# Notebook: a nanobody against the nucleoid-associated protein OG318_26440

The target is OG318_26440, a nucleoid-associated protein from Actinomycetes; the chain used here may be only one domain of it. Proteins of this class bind bacterial DNA and help to organise it.

Target sequence: MTTPLGSHRPDMQQFFQQAQAMQRNLLNAQQELATLQVQATSGNGAVRATVSGSAQLQRLDIAPEVADPHDTEGLAALVLAAIREATESAKELAEQKLMPTIAQTFTDSIGVNLQGVPGGN

The binder is a nanobody, a single antibody domain that contacts its target mainly through three loops, CDR1 to CDR3. Residues are numbered sequentially along each chain, not by an antibody scheme.

Starting nanobody: QVQLQESGGGLVQAGGSLRLSCAASGSTSGIDIIGWYRQAPGKEREFVAGINSDGVLTYADSVKGRFTISRDNDTVYLQMNSLKPEDTAVYYCAALVSLRGGGLIYERYWGQGTQVTVSS

Modelled complex:
Amino acid sequence: MTTPLGSHRPDMQQFFQQAQAMQRNLLNAQQELATLQVQATSGNGAVRATVSGSAQLQRLDIAPEVADPHDTEGLAALVLAAIREATESAKELAEQKLMPTIAQTFTDSIGVNLQGVPGGN
Amino acid sequence: QVQLQESGGGLVQAGGSLRLSCAASGSTSGIDIIGWYRQAPGKEREFVAGINSDGVLTYADSVKGRFTISRDNDTVYLQMNSLKPEDTAVYYCAALVSLRGGGLIYERYWGQGTQVTVSS
Repeated sequence: MTTPLGSHRPDMQQFFQQAQAMQRNLLNAQQELATLQVQATSGNGAVRATVSGSAQLQRLDIAPEVADPHDTEGLAALVLAAIREATESAKELAEQKLMPTIAQTFTDSIGVNLQGVPGGN
Repeated sequence: QVQLQESGGGLVQAGGSLRLSCAASGSTSGIDIIGWYRQAPGKEREFVAGINSDGVLTYADSVKGRFTISRDNDTVYLQMNSLKPEDTAVYYCAALVSLRGGGLIYERYWGQGTQVTVSS
């Protein structure tokens, strides 16, 4: 009985090459995310935070009407709220953008059509 | 600028179904990701389901197999089946929108929310 027939394991060298390709594609996708920006506001637009697609804070815009030296706690709360919202949005963007890249990298790395017969290379 | 308006919330018994709708209007061509979040009293807002501009669907683990998101042009639907009391929350539509051509700067817009209450 040819029980292993139709079941071929990839060569170990090919397996390591697939892992390297996956790492490169994920790094490229993360670099592309870093070029994107996500903005959020608080205080009816008085505070705006801008983060990268990797959630690095890049810019903070504060309107003069909320920059009250006698209410620094209020200002800090508005700043934190804007940063939190921008960061949460950036996380969603990153998750949605990375999912197709992970699937593509897996298909390209193993050289096998997930719907078809493996080509043996 | 994008405006989002939810509808379809209400009271339903456990095991029942509801269908939420979110109508997007304004500059909708920039919508990259649109979907649903929910917030139960005293809890943080959590992601429920989303669909991106390529049609990729994403679900929270707690709703997989029970909820289905779909999109028809500028209207997004959430079909909620086999509802449980823990699904009780305000459901918000949200869209992540590219503000400038080329998809370099994004901002998230929220709807007003619609209440879903699941009684035991």

All structures and binding outcomes below are computed predictions, not laboratory measurements.

In the starting model, the nanobody sits across two kinds of surface. One is helical, running from target Glu85 to Pro100, and is rich in acidic and polar residues, with Leu93 as a greasy spot among them. The other is a strand around target Gln37 to Thr41. CDR3 bridges the two: the backbones of binder Leu104 and Tyr106 hydrogen-bond with the target strand, while Leu96 and Tyr106 rest against Leu93. Binder Arg108 pairs with target Glu92, and Arg45 with Glu85. In CDR1, binder Asp32 forms a salt bridge with target Lys97. CDR2 contributes a hydrogen bond from Thr58 to target Gln96.

## 1. Val56 to Pro

This candidate carries one mutation in CDR2, Val56 to Pro. It is predicted to strengthen binding relative to the starting design and becomes the parent sequence.

Val56 makes only a marginal contact with target Pro100, and Pro56 makes no steady contact at all. Elsewhere, binder Glu107 in CDR3 gains a hydrogen bond and packing against target Gln39. Proline is more rigid than valine and may steady the loop, but the contacts do not show how a change in CDR2 would lead to the gain in CDR3.

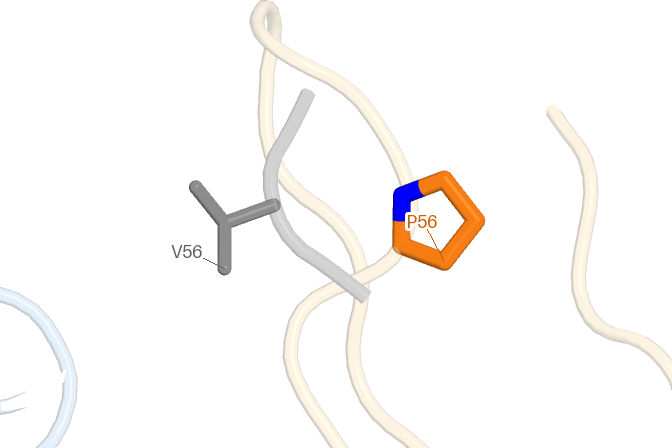
Val56 to Pro, with the old binder laid onto the new pose: the old side chain is gray and the new one orange, and no target residue is close enough to be drawn in blue. Throughout, dashed lines are the polar contacts of just the one model drawn; a bond that most other predictions lack is treated as absent in the text.

## 2. Ile105 to Tyr

The next mutation, Ile105 to Tyr, falls in CDR3. The candidate ranks far lower than the parent sequence, which stays in place.

In the parent, Ile105 lies against target Gln37 and Gln39 on the strand. With Tyr105, the model no longer settles on a trustworthy placement, so no new contacts can be read. Tyrosine is much bulkier than isoleucine, and the likely problem is that this spot lacks room for it.

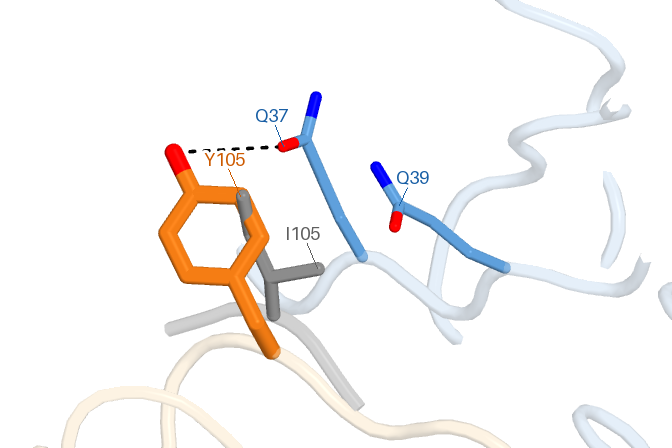
Ile105 to Tyr, shown with target residues Gln37 and Gln39.

## 3. Asp32 to Gln with Tyr106 to His

Two mutations arrive together: Asp32 to Gln in CDR1 and Tyr106 to His in CDR3. The pair is predicted to be severely damaging, and the parent sequence is kept.

Asp32 forms a salt bridge with target Lys97 and a hydrogen bond to Gln96. Tyr106 packs on target Leu93, while its backbone hydrogen-bonds with Gln37 and Gln39. The double mutant has no reliable pose. Glutamine is uncharged and cannot replace the salt bridge to Lys97, which may contribute, but this candidate cannot divide the blame between the two positions.

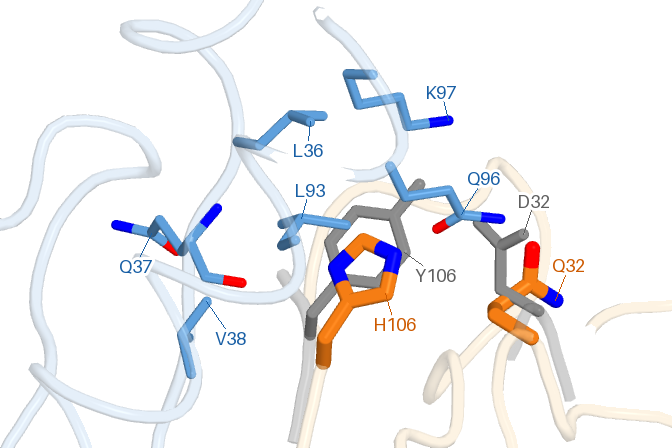
Asp32 to Gln and Tyr106 to His, shown with target residues Leu36, Gln37, Val38, Leu93, Gln96 and Lys97.

## 4. Leu96 to Phe with Tyr106 to Ile

Both mutations here are in CDR3: Leu96 to Phe and Tyr106 to Ile. Together they outperform the parent sequence in silico, and both are carried forward.

Leu96 touches target Leu93 alone, whereas Phe96 also packs on Ser89 and Glu92. Ile106 keeps what Tyr106 had, both the packing on Leu93 and the backbone hydrogen bonds with Gln37 and Gln39. In CDR2, Leu57 now meets target Pro100 and Thr58 meets Met99. There are losses too: Ile105 no longer packs on Gln37, and Arg108 gives up its hydrogen bond to Ser89. The larger phenylalanine probably covers more of the helix, though the gain belongs to the pair and cannot be assigned to either mutation.

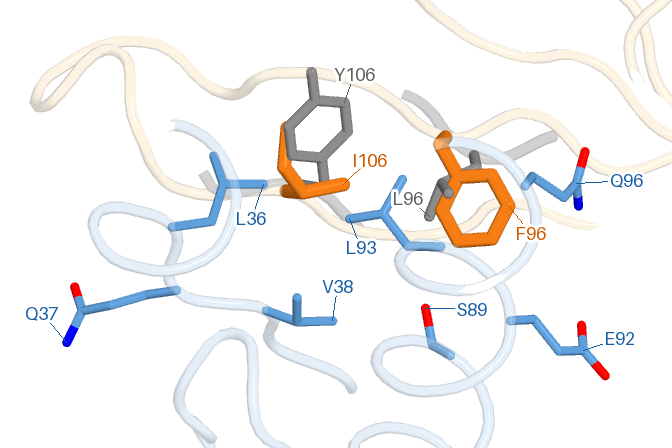
Leu96 to Phe and Tyr106 to Ile, shown with target residues Leu36, Gln37, Val38, Ser89, Glu92, Leu93 and Gln96.

## 5. Ile106 to Asp with Arg108 to Lys

This candidate combines Ile106 to Asp and Arg108 to Lys, again in CDR3. It underperforms the parent sequence in silico by a wide margin and is set aside.

In the parent, Ile106 packs on target Leu93 and pairs through its backbone with the strand. Arg108 makes a salt bridge with target Glu85 and packs on Ser89. No dependable pose remains once both are replaced. Lysine preserves the positive charge at 108, while aspartate puts a negative charge where a greasy side chain met Leu93. That makes Asp106 the likelier culprit, but the two effects are not separated.

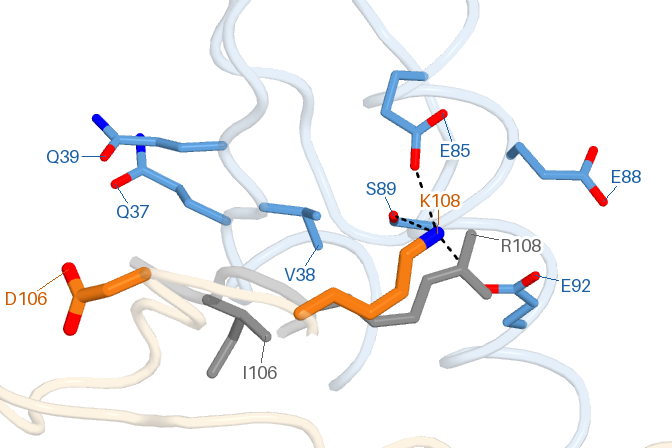
Ile106 to Asp and Arg108 to Lys, shown with target residues Gln37, Val38, Gln39, Glu85, Glu88, Ser89 and Glu92.

## 6. Ile106 to Lys

Position 106 now changes alone, from Ile to Lys. The mutation is predicted to weaken binding greatly, so the parent sequence still stands.

Lys106 retains the backbone hydrogen bonds with target Gln37 and Gln39 but loses the packing on Leu93. The whole pose shifts. Binder Tyr37 and Phe47 pick up packing on the helix, at Gln96, Glu95 and Pro100, while the Asp32 salt bridge with Lys97, the Leu57 contact with Pro100 and the Glu107 hydrogen bond to Gln39 disappear. A charged side chain is probably a poor neighbour for Leu93, and the new contacts do not make up for it.

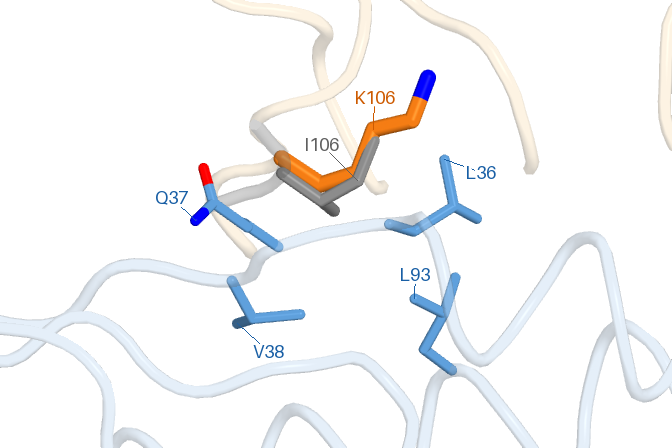
Ile106 to Lys, shown with target residues Leu36, Gln37, Val38 and Leu93.

## 7. Ile105 to Val

Ile105 to Val is the only mutation in this CDR3 candidate. It is predicted to be tolerated, ranking level with the parent sequence, which is retained.

Val105 packs on target Gln39 just as Ile105 does. Valine is slightly smaller and equally greasy, which plausibly explains why so little changes. The bulky Tyr105 met a very different fate at this same position.

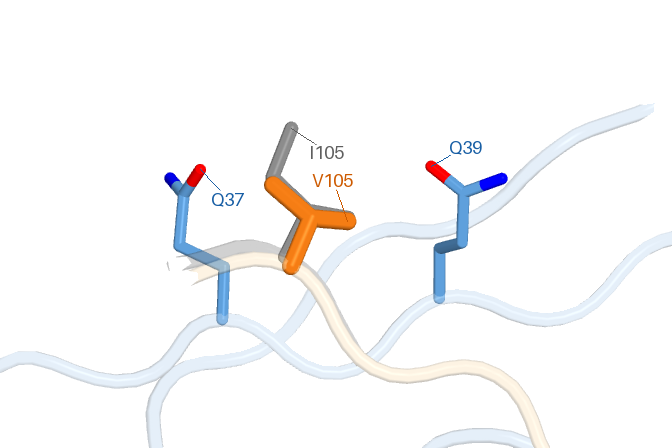
Ile105 to Val, shown with target residues Gln37 and Gln39.

## 8. Tyr59 to Phe

This mutation, Tyr59 to Phe, lies in CDR2 and removes a single hydroxyl group. The prediction is essentially unchanged, and the parent sequence carries on.

Tyr59 has no steady contact with the target, and Phe59 only grazes Gly116. With so little at stake in the interface, a neutral result is unsurprising.

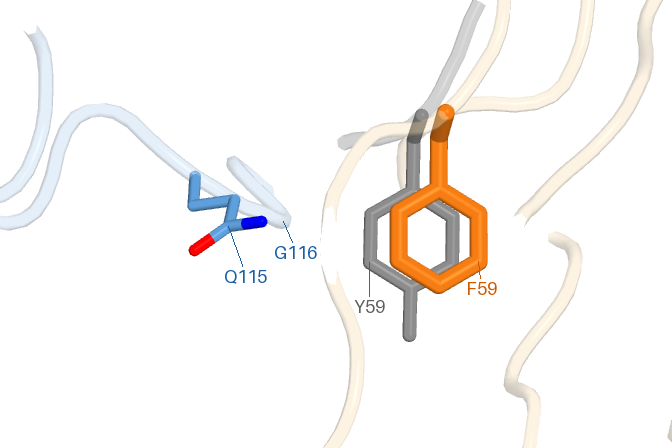
Tyr59 to Phe, shown with target residues Gln115 and Gly116.

## 9. Arg108 to Phe

Here Arg108 in CDR3 becomes Phe. The candidate ranks far below the parent sequence and is not carried forward.

Arg108 makes a salt bridge with target Glu85 and packs on Ser89. With Phe108, the model offers no pose worth interpreting. Phenylalanine has no charge to offer this acidic stretch of helix, and that loss is the probable reason.

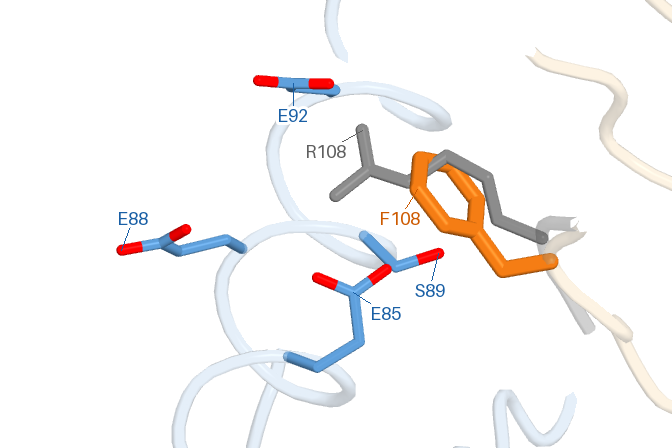
Arg108 to Phe, with the variant laid onto the earlier design's pose, shown with target residues Glu85, Glu88, Ser89 and Glu92.

## 10. Leu104 to Arg

The mutation is Leu104 to Arg, in CDR3. It is predicted to be advantageous, and the candidate becomes the new parent sequence.

Leu104 packs on target Leu36, and its backbone hydrogen-bonds with Gln37. Arg104 keeps the backbone bond but gives up the packing, and no new contact appears in exchange. The listed contacts therefore do not explain the improvement. They show only that the Leu36 contact is dispensable here.

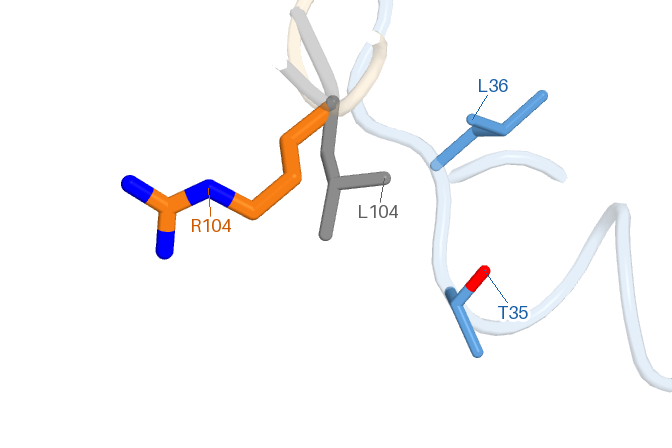
Leu104 to Arg, shown with target residues Thr35 and Leu36.

## 11. Thr58 to Phe with Phe96 to Asn

This candidate pairs Thr58 to Phe in CDR2 with Phe96 to Asn in CDR3. It is predicted to be badly damaging, and the parent sequence remains.

Thr58 packs on target Pro100, and Phe96 on Ser89, Glu92 and Leu93. After the double change, the placement is too uncertain to read. Asparagine is smaller and more polar than phenylalanine and would be expected to cover the helix less well. Whether Phe58 does harm of its own is left open.

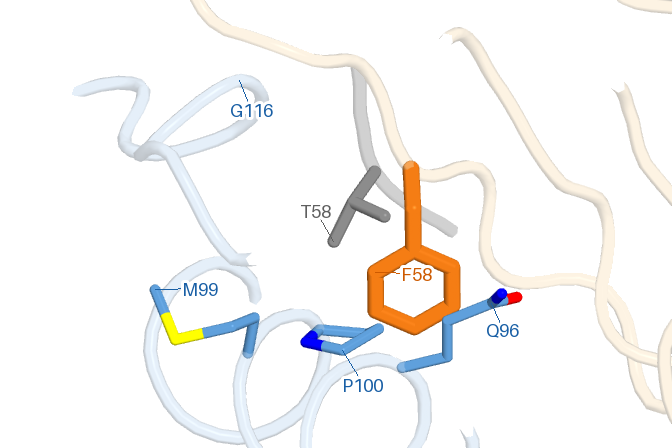
Thr58 to Phe, from the candidate that also carries Phe96 to Asn, with the variant laid onto the earlier design's pose, shown with target residues Gln96, Met99, Pro100 and Gly116.

## 12. Arg108 to Tyr

Arg108 changes again, this time to Tyr. In silico the candidate falls far behind the parent sequence, which is kept.

In the current parent, Arg108 forms salt bridges with both Glu85 and Glu92 of the target and packs on Ser89. Tyr108 leaves the model without a confident arrangement. Tyrosine has a polar hydroxyl that Phe108 lacked, yet it fares no better in kind, which fits the idea that positive charge is what matters here.

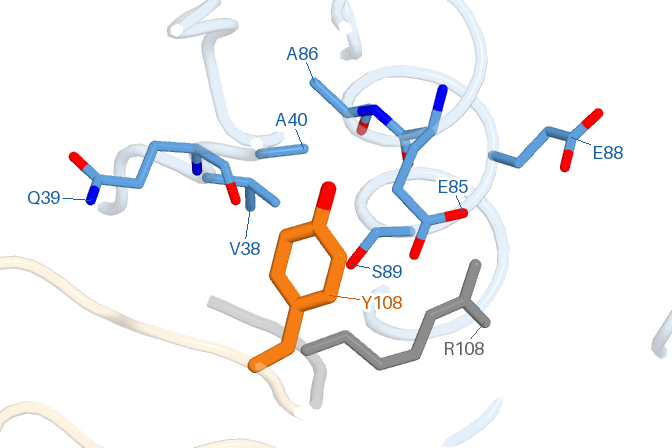
Arg108 to Tyr, with the variant laid onto the earlier design's pose, shown with target residues Val38, Gln39, Ala40, Glu85, Ala86, Glu88 and Ser89.

## 13. Phe96 to Tyr

Phe96 to Tyr keeps the aromatic ring in CDR3 and adds a hydroxyl. The candidate ranks about equal to the parent sequence and does not replace it.

Tyr96 still packs on target Ser89 and Leu93, and its side chain hydrogen-bonds to the backbone of both, but packing on Glu92 is lost. Binder Arg45 gains a salt bridge with Glu85, while Tyr37 stops packing on Glu92 and Ile106 on Leu93. These gains and losses may roughly cancel.

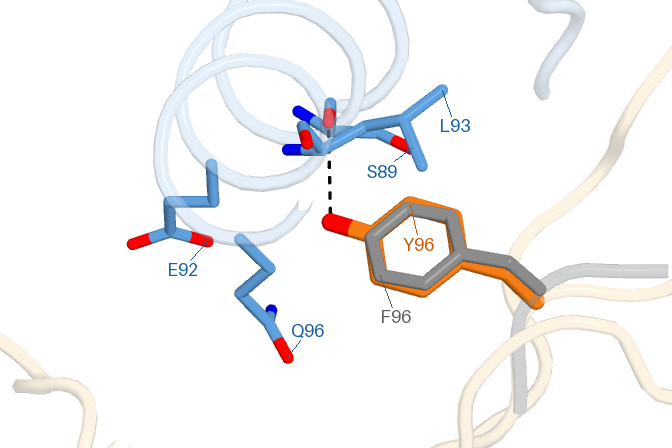
Phe96 to Tyr, shown with target residues Ser89, Glu92, Leu93 and Gln96.

## 14. Phe96 to Lys

At the same position, Phe96 now becomes Lys. This is predicted to weaken binding severely, and the parent sequence is unchanged.

The packing of Phe96 on Ser89, Glu92 and Leu93 has no readable replacement, because the pose is no longer reliable. Lysine could in principle attract Glu92, but it lacks an aromatic ring, and that seems to be the costlier difference.

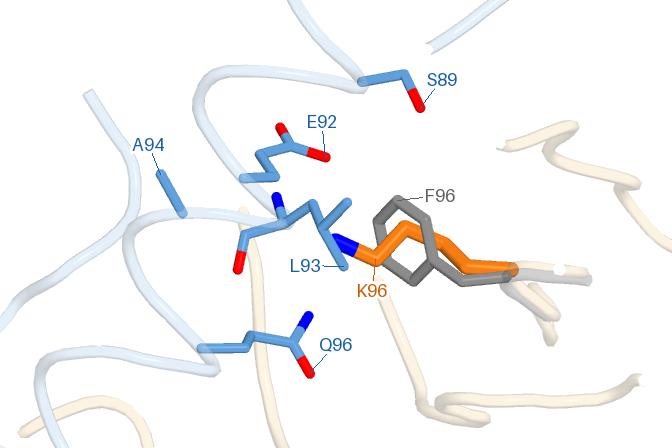
Phe96 to Lys, with the variant laid onto the earlier design's pose, shown with target residues Ser89, Glu92, Leu93, Ala94 and Gln96.

## 15. Ile106 to Gly

Ile106 to Gly strips the side chain from the middle of the CDR3 contact. The candidate ranks much lower than the parent sequence and is rejected.

Gly106 preserves the backbone hydrogen bonds with target Gln37 and Gln39, and Ile105 regains packing on Gln37. What vanishes is the contact with Leu93. Glycine has no side chain to fill that space, so the backbone bonds alone are apparently not enough.

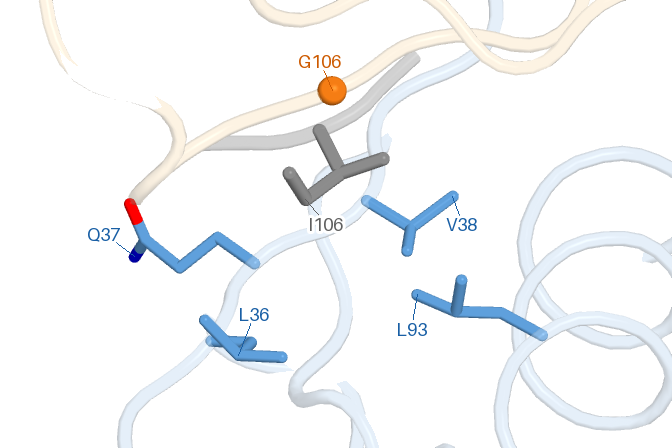
Ile106 to Gly, shown with target residues Leu36, Gln37, Val38 and Leu93.

## The overall best design

The best design is the parent sequence established by Leu104 to Arg. It combines Pro56, Phe96, Arg104 and Ile106, and is predicted to bind far better than the starting nanobody, with moderate confidence in its modelled interface.

Final nanobody: QVQLQESGGGLVQAGGSLRLSCAASGSTSGIDIIGWYRQAPGKEREFVAGINSDGPLTYADSVKGRFTISRDNDTVYLQMNSLKPEDTAVYYCAAFVSLRGGGRIIERYWGQGTQVTVSS

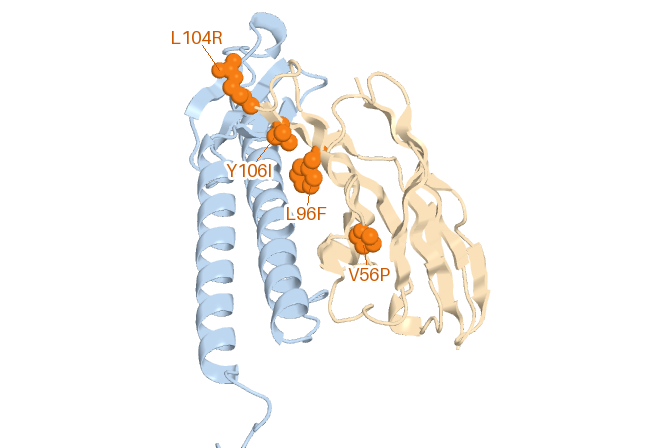
The whole final complex, with the target in pale blue, the binder in pale orange, and the side chains that differ from the start as orange spheres.

## What this target wants from a binder

The predictions favor a CDR3 that joins the target's strand to its acidic helix. At binder position 106, they favor a greasy side chain against Leu93: isoleucine works well, while lysine and glycine fail even with the backbone bonds to Gln37 and Gln39 intact. Aspartate and histidine also appear in failed candidates, but only alongside other mutations.

Position 96 favors an aromatic ring over Ser89 and Leu93. Phenylalanine and tyrosine are nearly interchangeable, lysine is to be avoided, and asparagine is suspect. Position 108 favors arginine facing Glu85 and Glu92. Phenylalanine and tyrosine are poor substitutes, and lysine remains untested on its own. Position 105 accepts isoleucine or valine beside Gln39, but not tyrosine.

Around the edge, keeping Asp32 opposite Lys97 looks prudent, though its value is never isolated. Proline at 56 and arginine at 104 are both favored for reasons the contacts leave unclear, and Tyr59 can lose its hydroxyl without predicted cost.